# Editing a nanobody against a molybdopterin synthase sulfur carrier subunit

The target was the molybdopterin synthase sulfur carrier subunit from Nitrososphaerota.

Target sequence: MNQIKFFGNICNHNDKNNFSVDLANLSINQMLEILNTEYNVEQSILDKNNILIAINNVEISVLNNHDTIINSGDEISIISISHGG

Starting nanobody, numbered sequentially along the chain: QVQLVESGGGLVQAGGSLRLSCAASGSTSSIQVMGWYRQAPGKQRELVAVIFGGGTTHYADSVEGRSTISSDNAKNTVYLQLSSLKPEDTAVYYCNALSDDDDDPDVTYDYWGQGTQVTVSS

A model of the two together, with the target as the first chain:
Amino acid sequence: MNQIKFFGNICNHNDKNNFSVDLANLSINQMLEILNTEYNVEQSILDKNNILIAINNVEISVLNNHDTIINSGDEISIISISHGG
Amino acid sequence: QVQLVESGGGLVQAGGSLRLSCAASGSTSSIQVMGWYRQAPGKQRELVAVIFGGGTTHYADSVEGRSTISSDNAKNTVYLQLSSLKPEDTAVYYCNALSDDDDDPDVTYDYWGQGTQVTVSS
């Protein structure tokens, strides 16, 4: 089971910015597809140029980027960094 | 509630350096990420740098190699060291903190400071 936390007003239509979901053995790319297709997070919000992603407070750029594999119990932070605000 | 207060802005000549500070107060234990944005007149607000709770950092391409974000041991204050400043760096610099709600960890908030002006003269 994994916790995904959204920062930067990504989920304005929800009561909560936090999901509990099983992502064990999936990549960050697969997680982003699940968020888009099953949780209705807009693809433009999830664009690689609009977000930063960290696993257990470690940015994925120091791991394997979007090919990084998620382990059970990992906490994932998704931070909106809009080029235009 | 979290309050953010920026300081360290001012007028500096091109090629100079400044150190911006952002002090966080209030319910700071739930802060997960802190960072800096900037907005020049007539332009969109853009990311400058962020620091995660684990200590990893991210820099916008426009300032990479010319900026360093750091935090103190308490993680209540973050610093942005700007060097080799250019007139294009002239902007209001805003501190940002991304936090969980104190009472409901399923809710998150963005907190913003009032901004500090950086003006780089040629």
């Amino acid at each position: 089971m994994n916790q995904i936390k959204f920062f930067g007003n990504i989920c304005n239509h929800n009561d909560k910015n936090n999901f509990s979901v099983d992502l064990a053995n999936l990549s960050i790319n697969q997680m982003l597809e699940i968020l888009n297709t099953e949780y209705n997070v807009e693809q433009s919000i999830l664009d690689k140029n609009n977000i930063l992603i960290a696993i257990n407070n470690v940015e994925i750029s120091v791991l394997n980027n979007h090919d990084t594999i998620i382990n059970s119990g990992d906490e994932i932070s998704i931070i909106s960094i809009s080029h235009g605000g | 509630q979290v309050q953010l207060v920026e300081s360290g802005g001012g007028l500096v000549q091109a090629g100079g350096s400044l150190r911006l500070s952002c002090a966080a107060s209030g319910s700071t234990s739930s802060i997960q990420v802190m960072g800096w944005y900037r907005q020049a007149p007539g332009k969109q607000r853009e990311l400058v740098a962020v620091i995660f709770g684990g200590g990893t950092t991210h820099y916008a391409d426009s300032v990479e190699g010319r900026s360093t974000i750091s935090s103190d041991n308490a993680k209540n204050t973050v610093y942005l060291q700007l060097s080799s400043l250019k007139p294009e760096d002239t902007a209001v610099y805003y501190c940002n903190a991304l936090s969980d709600d104190d009472d409901d960890p399923d809710v998150t908030y963005d907190y913003w400071g009032q901004g500090t002006q950086v003006t780089v003269s040629s």

All structures and effects on binding described here were computational predictions, not measurements.

## The binder loops around target F7, N57 and I79

Round 1 introduced V33A/S99F/D104E. Binder V33 had rested on target I79, S99 had grazed target F7, and D104 had no stable partner. The variant was predicted to bind worse than the starting design, which remained the incumbent. It could not be placed reliably on the target. Alanine may have left I79 less well covered, but the three edits could not be separated.

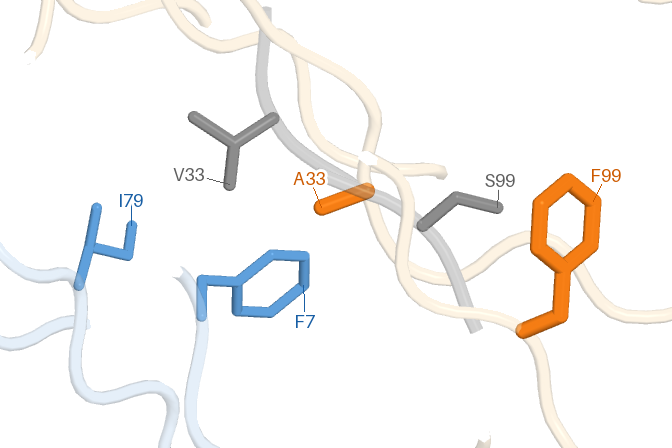
V33A and S99F near target F7 and I79, with old side chains in gray, new ones in orange and target residues in blue. Throughout, dashed lines are the polar contacts of just the one model drawn; the text counts only contacts that most of the models share.

Round 2 tested G54L, at a CDR2 glycine in light contact with target N57. The variant's computed affinity was lower than the incumbent's, and no dependable complex emerged. The turn may have needed glycine's backbone freedom or lacked room for leucine.

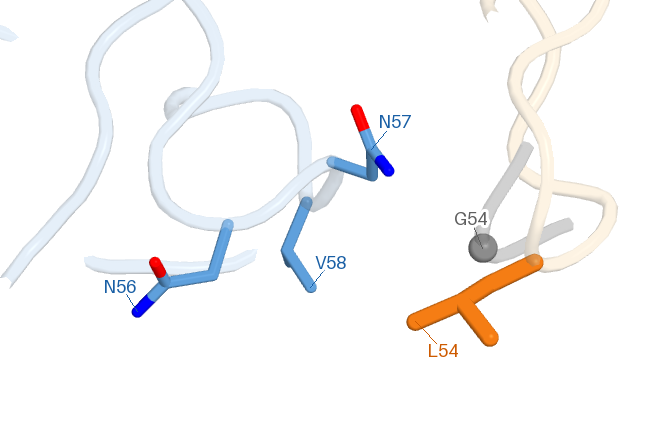
G54L beside target N56, N57 and V58.

Round 3 made L98I in CDR3, where leucine had nestled against target F7 and I79. Predicted affinity slipped, and the binding mode became uncertain. Isoleucine is as large and hydrophobic as leucine but branches closer to the backbone, so this site appeared sensitive to shape.

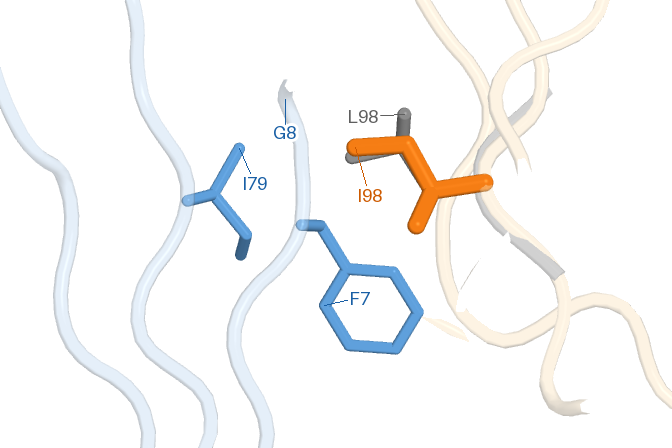
L98I, laid onto the earlier design's pose, with target F7, G8 and I79.

Round 4 combined Q32Y/L98W/P105H. Binder Q32 had brushed target F7 and N57, L98 had lain against F7 and I79, and the P105 backbone had hydrogen-bonded to target N18. The edits left the nanobody a weaker predicted binder, without a well-defined pose. Tryptophan may have been too bulky for a site that had already disfavored isoleucine, although the other edits could have contributed.

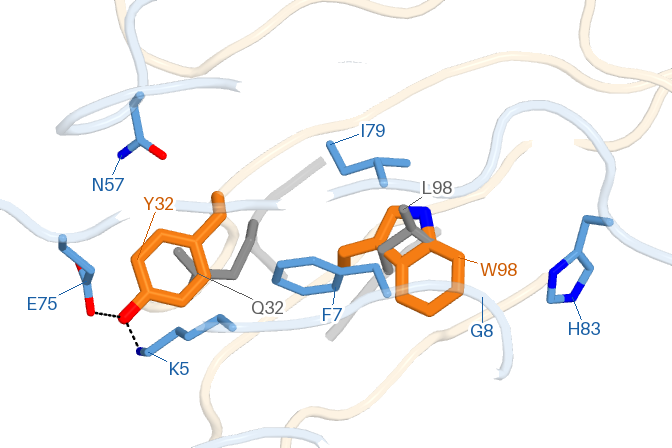
L98W and Q32Y among target K5, F7, N57, I79 and neighboring residues.

## CDR2 and the target N57–V62 segment

Round 5 introduced G53S/T56G/P105V. Binder G53 had been in light contact with target N57, T56 had skimmed target N57, V58, E59 and V62, and P105 had made its backbone bond to target N18. The combination strengthened the predicted interaction and became the incumbent.

S53 hydrogen-bonded to N57, G56 only grazed E59 and V62, and V105 kept the bond to N18. Binder G54 and G55 gained backbone-to-backbone hydrogen bonds with target N57 and E59, respectively, and binder W112 reached target G84. Binder V33 lost its contact with I79, and H58 its contacts with E59. Closer pairing of CDR2 with the target backbone plausibly outweighed these losses.

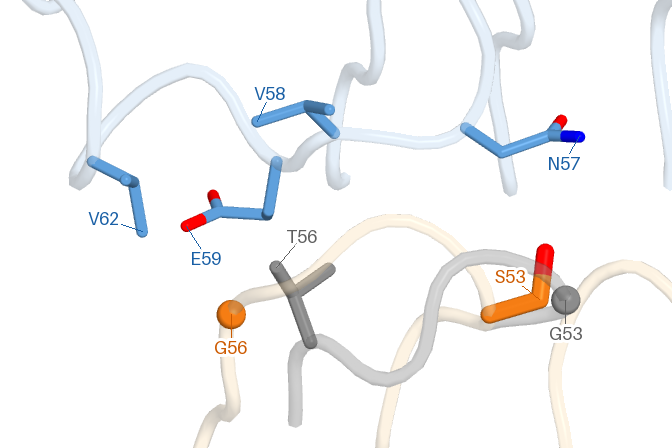
T56G and G53S along target N57, V58, E59 and V62.

Round 6 tested F52Q/G55D/L98I. Binder F52 had covered target L52, A54, E59 and I79, G55 had paired with the E59 backbone, and L98 had contacted target F7, I79 and H83. With these edits in place, the target was predicted to be engaged far worse than by the incumbent, and no credible pose was found. L98I had already been unfavorable alone. Losing an aromatic ring from a largely nonpolar patch and adding a negative charge near E59 may have compounded the damage.

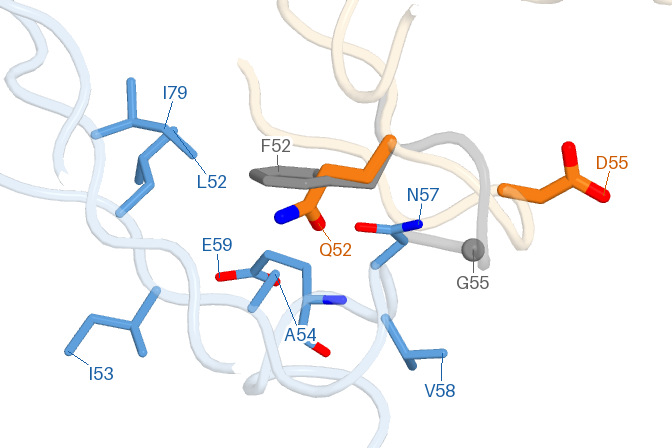
F52Q and G55D, laid onto the earlier design's pose, with target L52, A54, E59, I79 and nearby residues.

## CDR1 and CDR3 near target K5, F7 and N18

Round 7 made the reversion V105P, at the residue whose backbone bonded to target N18. The variant was predicted to bind about as well, and the incumbent kept valine. Proline preserved the bond, as expected for a contact that did not use the side chain. Binder Q32 and V33 settled against target F7 and I79, respectively, while G55 lost its bond to target E59. The gain in round 5 therefore probably came from the CDR2 edits.

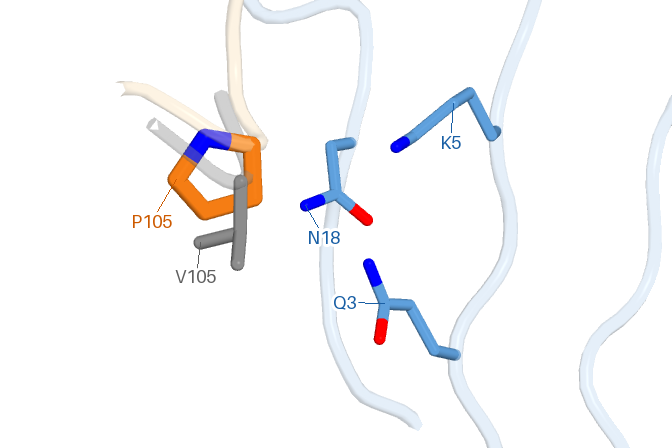
V105P near target Q3, K5 and N18.

Round 8 tested Q32K in CDR1, where glutamine had leaned on target N57. Computed affinity was higher than the incumbent's, and the edit was carried forward. K32 lay against target F7 and binder T108 gained contact with target K5, while V105 lost its bond to N18. Glutamine had also reached F7 in round 7 without benefit, so that contact was an incomplete explanation. Lysine's positive charge may have suited the nearby target E75.

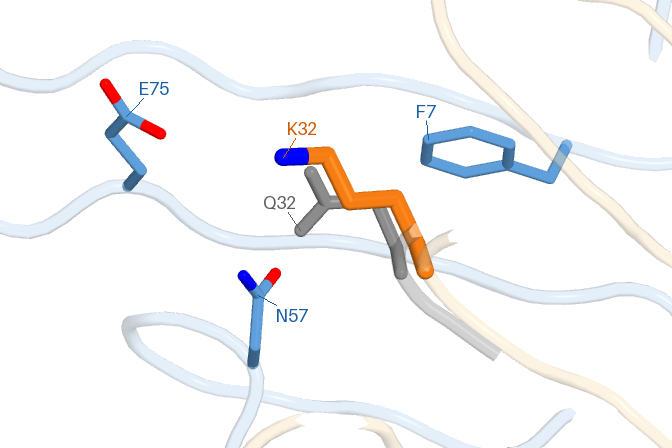
Q32K with target F7, N57 and E75.

Round 9 combined K32Q/S53R/S99G. Binder K32 had rested on target F7, while in this incumbent S53 and S99 had only brushed target N57 and F7, respectively. Modelled affinity fell. All three replacements kept similar contacts, V105 regained its bond to N18, W112 met target H83, and T108 lost contact with K5. These shifts explained little, but undoing the favorable Q32K edit was a likely cost.

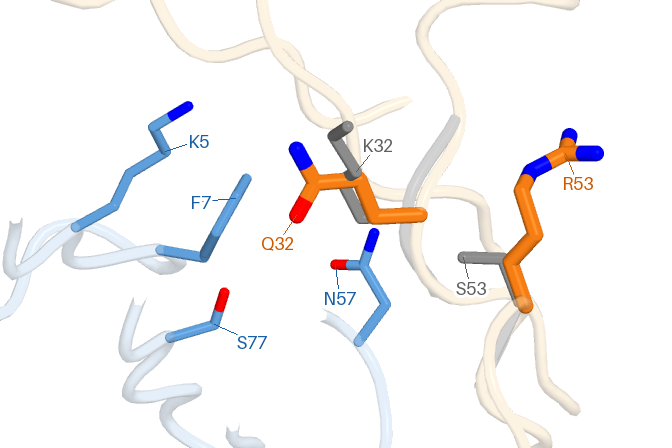
K32Q and S53R near target K5, F7, N57 and S77.

## The charged residues of CDR3 and the CDR2 contact surface

Round 10 introduced G56S/D100G/D110E. Binder G56 had grazed target E59 and V62, D100 had formed a salt bridge with target K5, and D110 had lain loosely by target G8, N9 and G85. The edits left the nanobody a much weaker predicted binder. S56 hydrogen-bonded to the E59 backbone and E110 to target H83, but G100 had no lasting contact. The K32 contact with F7 and the G55 bond to E59 also disappeared. Removing the salt bridge and loosening CDR3 with a glycine seemed the likeliest cause.

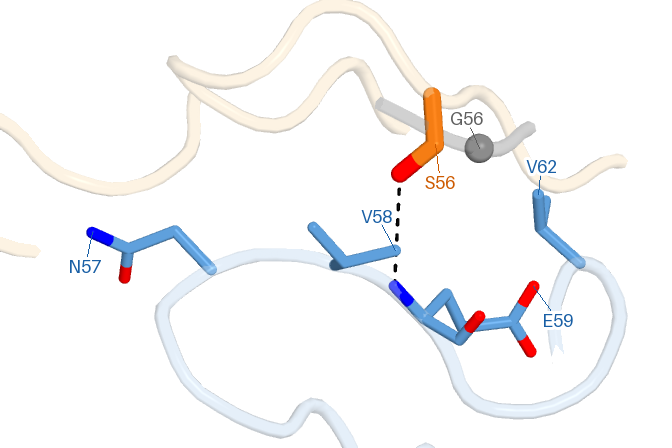
G56S beside target N57, V58, E59 and V62.

Round 11 tested F52W/D100H/D106I. Binder F52 had covered target L52, A54, E59 and I79, D100 had paired with target K5, and D106 had lightly touched target N17 and N18. The combination greatly weakened the predicted interaction, and the binder could not be positioned with confidence. A second large loss on replacing D100 was consistent with a need for its charge, although tryptophan may also have overfilled the F52 site.

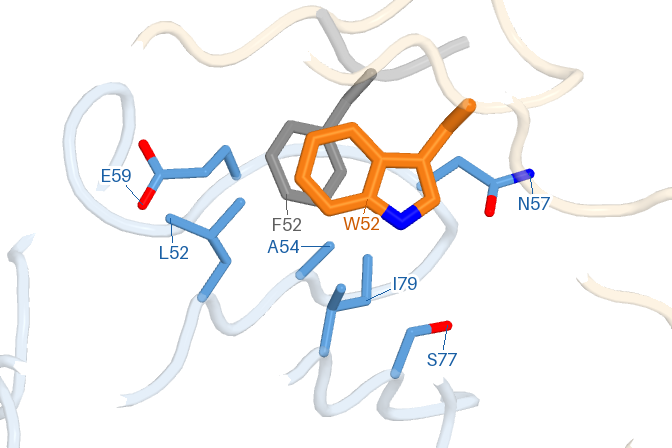
F52W with target L52, A54, N57, E59, S77 and I79.

Round 12 made G56T/V107Y/Y109A. Binder G56 had only skimmed target E59 and V62, and neither V107 nor Y109 had a consistent partner. With these edits in place, the target was predicted to be engaged better, and the variant became the incumbent.

The restored T56 fitted against target V58 and V62 and hydrogen-bonded to the E59 backbone, using both the nonpolar and polar sides of threonine. Y107 lay against target K16, and A109 grazed target F7. Binder H58 recovered its packing and hydrogen bond with E59. On the other side of the balance, K32 came close to the like-charged target K5, G55 lost its bond to E59, and T108 lost contact with K5. The added packing in both loops may have helped, but no single edit could be credited.

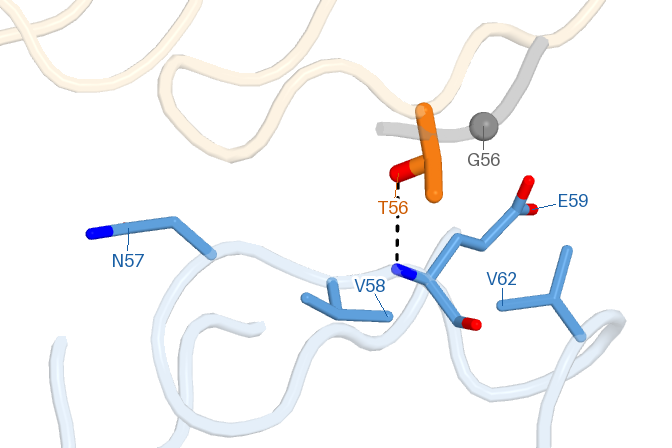
G56T against target N57, V58, E59 and V62.

## Binder T108 and the target F6–N18 region

Round 13 combined S53A/H58S/T108S. Binder S53 had hydrogen-bonded to target N57, and H58 had contacted target L52 and bonded to E59. T108 had rested on target F7 and N17 while hydrogen-bonding to N17 and the F6 backbone. The variant was predicted to bind far worse and gave no trustworthy pose. Each edit removed a group from a contacting residue (a hydroxyl, a ring and a methyl, respectively), so the loss may have been cumulative.

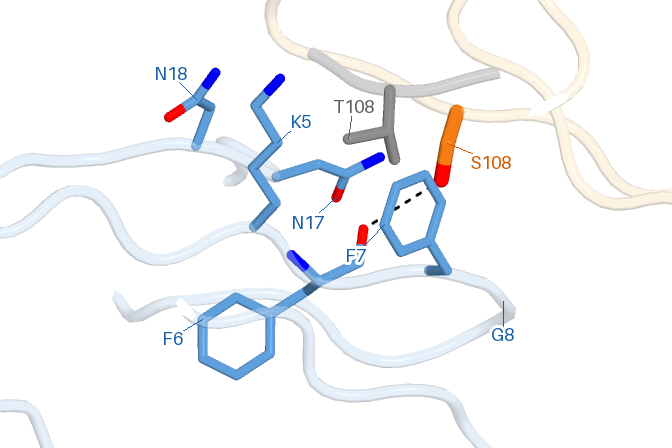
T108S among target K5, F6, F7, G8, N17 and N18.

Round 14 tested K32S/N96I/T108Q. In this incumbent, binder K32 had lain on target F7, close to K5, and formed a salt bridge with target E75. N96 had brushed target H83, and T108 had made its contacts with F6, F7 and N17. Computed affinity was far lower than the incumbent's, with no settled binding mode. Serine could not replace lysine's reach or charge, and glutamine was probably too long to reproduce threonine's close hydrogen bonds.

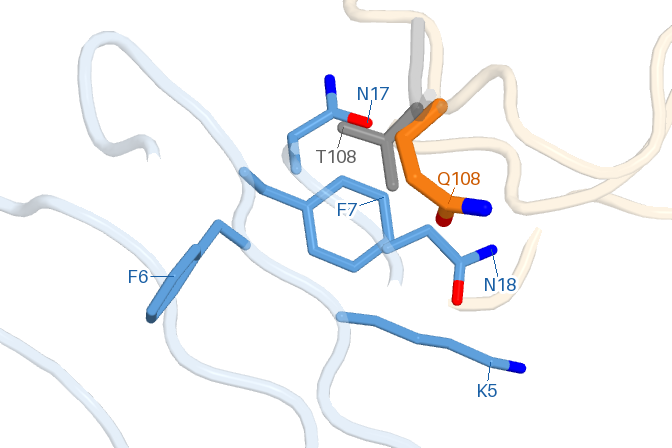
T108Q near target K5, F6, F7, N17 and N18.

Round 15 introduced K32E/S99Y/T108I. Binder K32 had contacted target F7 and E75, S99 had grazed F7, and T108 had bonded to target F6 and N17. Predicted affinity dropped steeply.

E32 formed a salt bridge with target K5 and a hydrogen bond with target S77, but sat close to the like-charged E75. Y99 still only grazed F7. I108 contacted target K5, F7, N17 and N18 without any of threonine's hydrogen bonds. Binder D110 gained a bond to the target G8 backbone, whereas V33 lost I79 and D106 lost its packing and salt bridge with K16. Extra nonpolar contact apparently could not offset the lost polar interactions, although the charge reversal may have shared the blame.

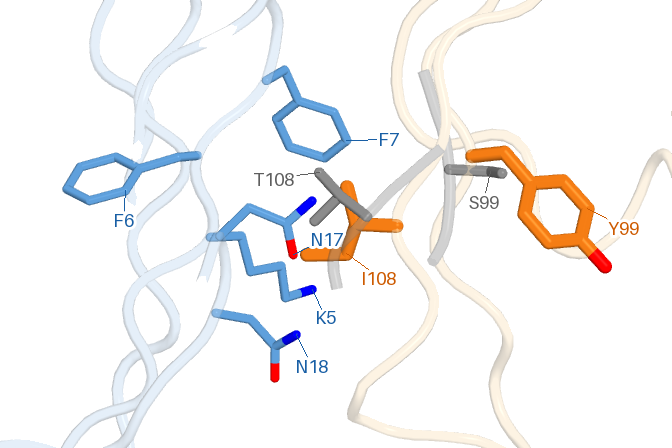
T108I and S99Y with target K5, F6, F7, N17 and N18.

## The interface edges near target H83, E59 and K16

Round 16 tested D110E, at an aspartate that had hydrogen-bonded to target H83. The edit left the nanobody an equally good predicted binder, and the incumbent was retained. E110 lay loosely by target G8, H83, G84 and G85, and T108 regained contact with K5. The H83 bond thus appeared dispensable, and D110E was unlikely to have driven the loss in round 10.

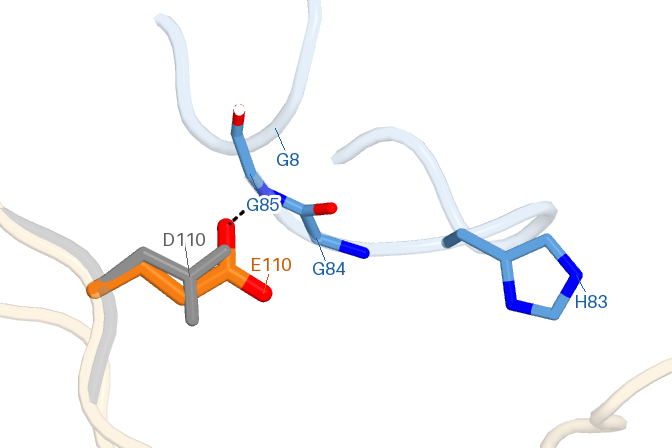
D110E near target G8, H83, G84 and G85.

Round 17 combined K32M/H58R/Y107S. Binder K32 had contacted target F7 and paired with E75, H58 had contacted target L52 and bonded to E59, and Y107 had rested on target K16. The combination weakened the predicted interaction. M32 lay against target K5, F7 and N57 without a salt bridge, while R58 kept the L52 contact and formed a salt bridge with E59. S107 only brushed target N17 and N18. Binder T108 gained contact with K5, but T56 lost V58 and D106 lost K16. Giving up the E75 and K16 interactions probably cost more than the new salt bridge returned.

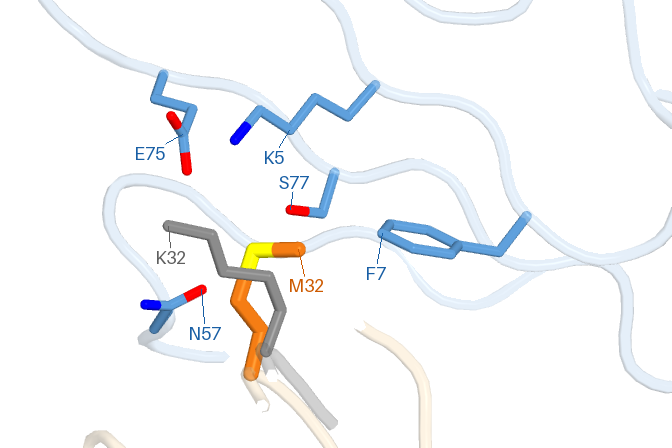
K32M with target K5, F7, N57, E75 and S77.

## The whole interface

The best design was the round 12 variant, which carried Q32K/G53S/P105V/V107Y/Y109A relative to the start. It was predicted to bind far better than the starting nanobody, with a confidently modelled interface.

Final sequence: QVQLVESGGGLVQAGGSLRLSCAASGSTSSIKVMGWYRQAPGKQRELVAVIFSGGTTHYADSVEGRSTISSDNAKNTVYLQLSSLKPEDTAVYYCNALSDDDDDVDYTADYWGQGTQVTVSS

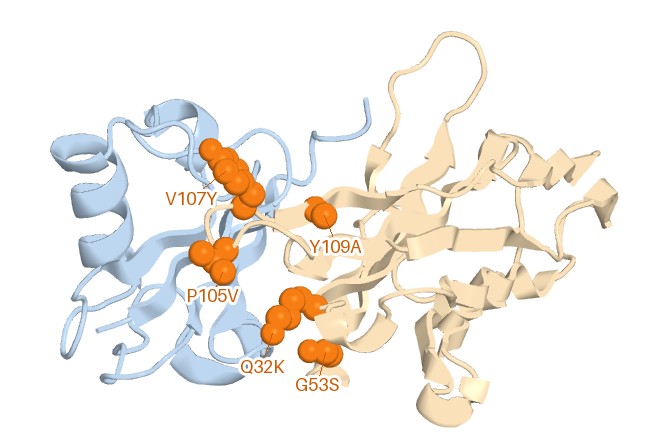
The final complex, with the target in pale blue, the binder in pale orange and side chains that differ from the start as orange spheres.

The predictions favored closely fitted nonpolar side chains over target F7, L52, A54 and I79, supplied by binder L98, F52 and V33. Framework Y37, L47 and W112 extended this surface over target I81 and H83. Along target N57–V62, the favored CDR2 had glycine at 54, small hydroxyl-bearing residues at 53 and 56, and histidine at 58. In CDR3, threonine suited position 108, offering both packing on target F7 and hydrogen bonds to F6 and N17. The preferred charges were binder K32 facing target E75, D100 facing K5, and D106 facing K16, with Y107 alongside.

Positions 105 and 110 tolerated the exchanges tested alone. The clearest edits to avoid were leucine at 54 and isoleucine at 98, each unfavorable by itself. Every variant that replaced F52, H58, D100 or T108, or gave up lysine at 32, was also predicted to bind worse, though always in combination with other edits.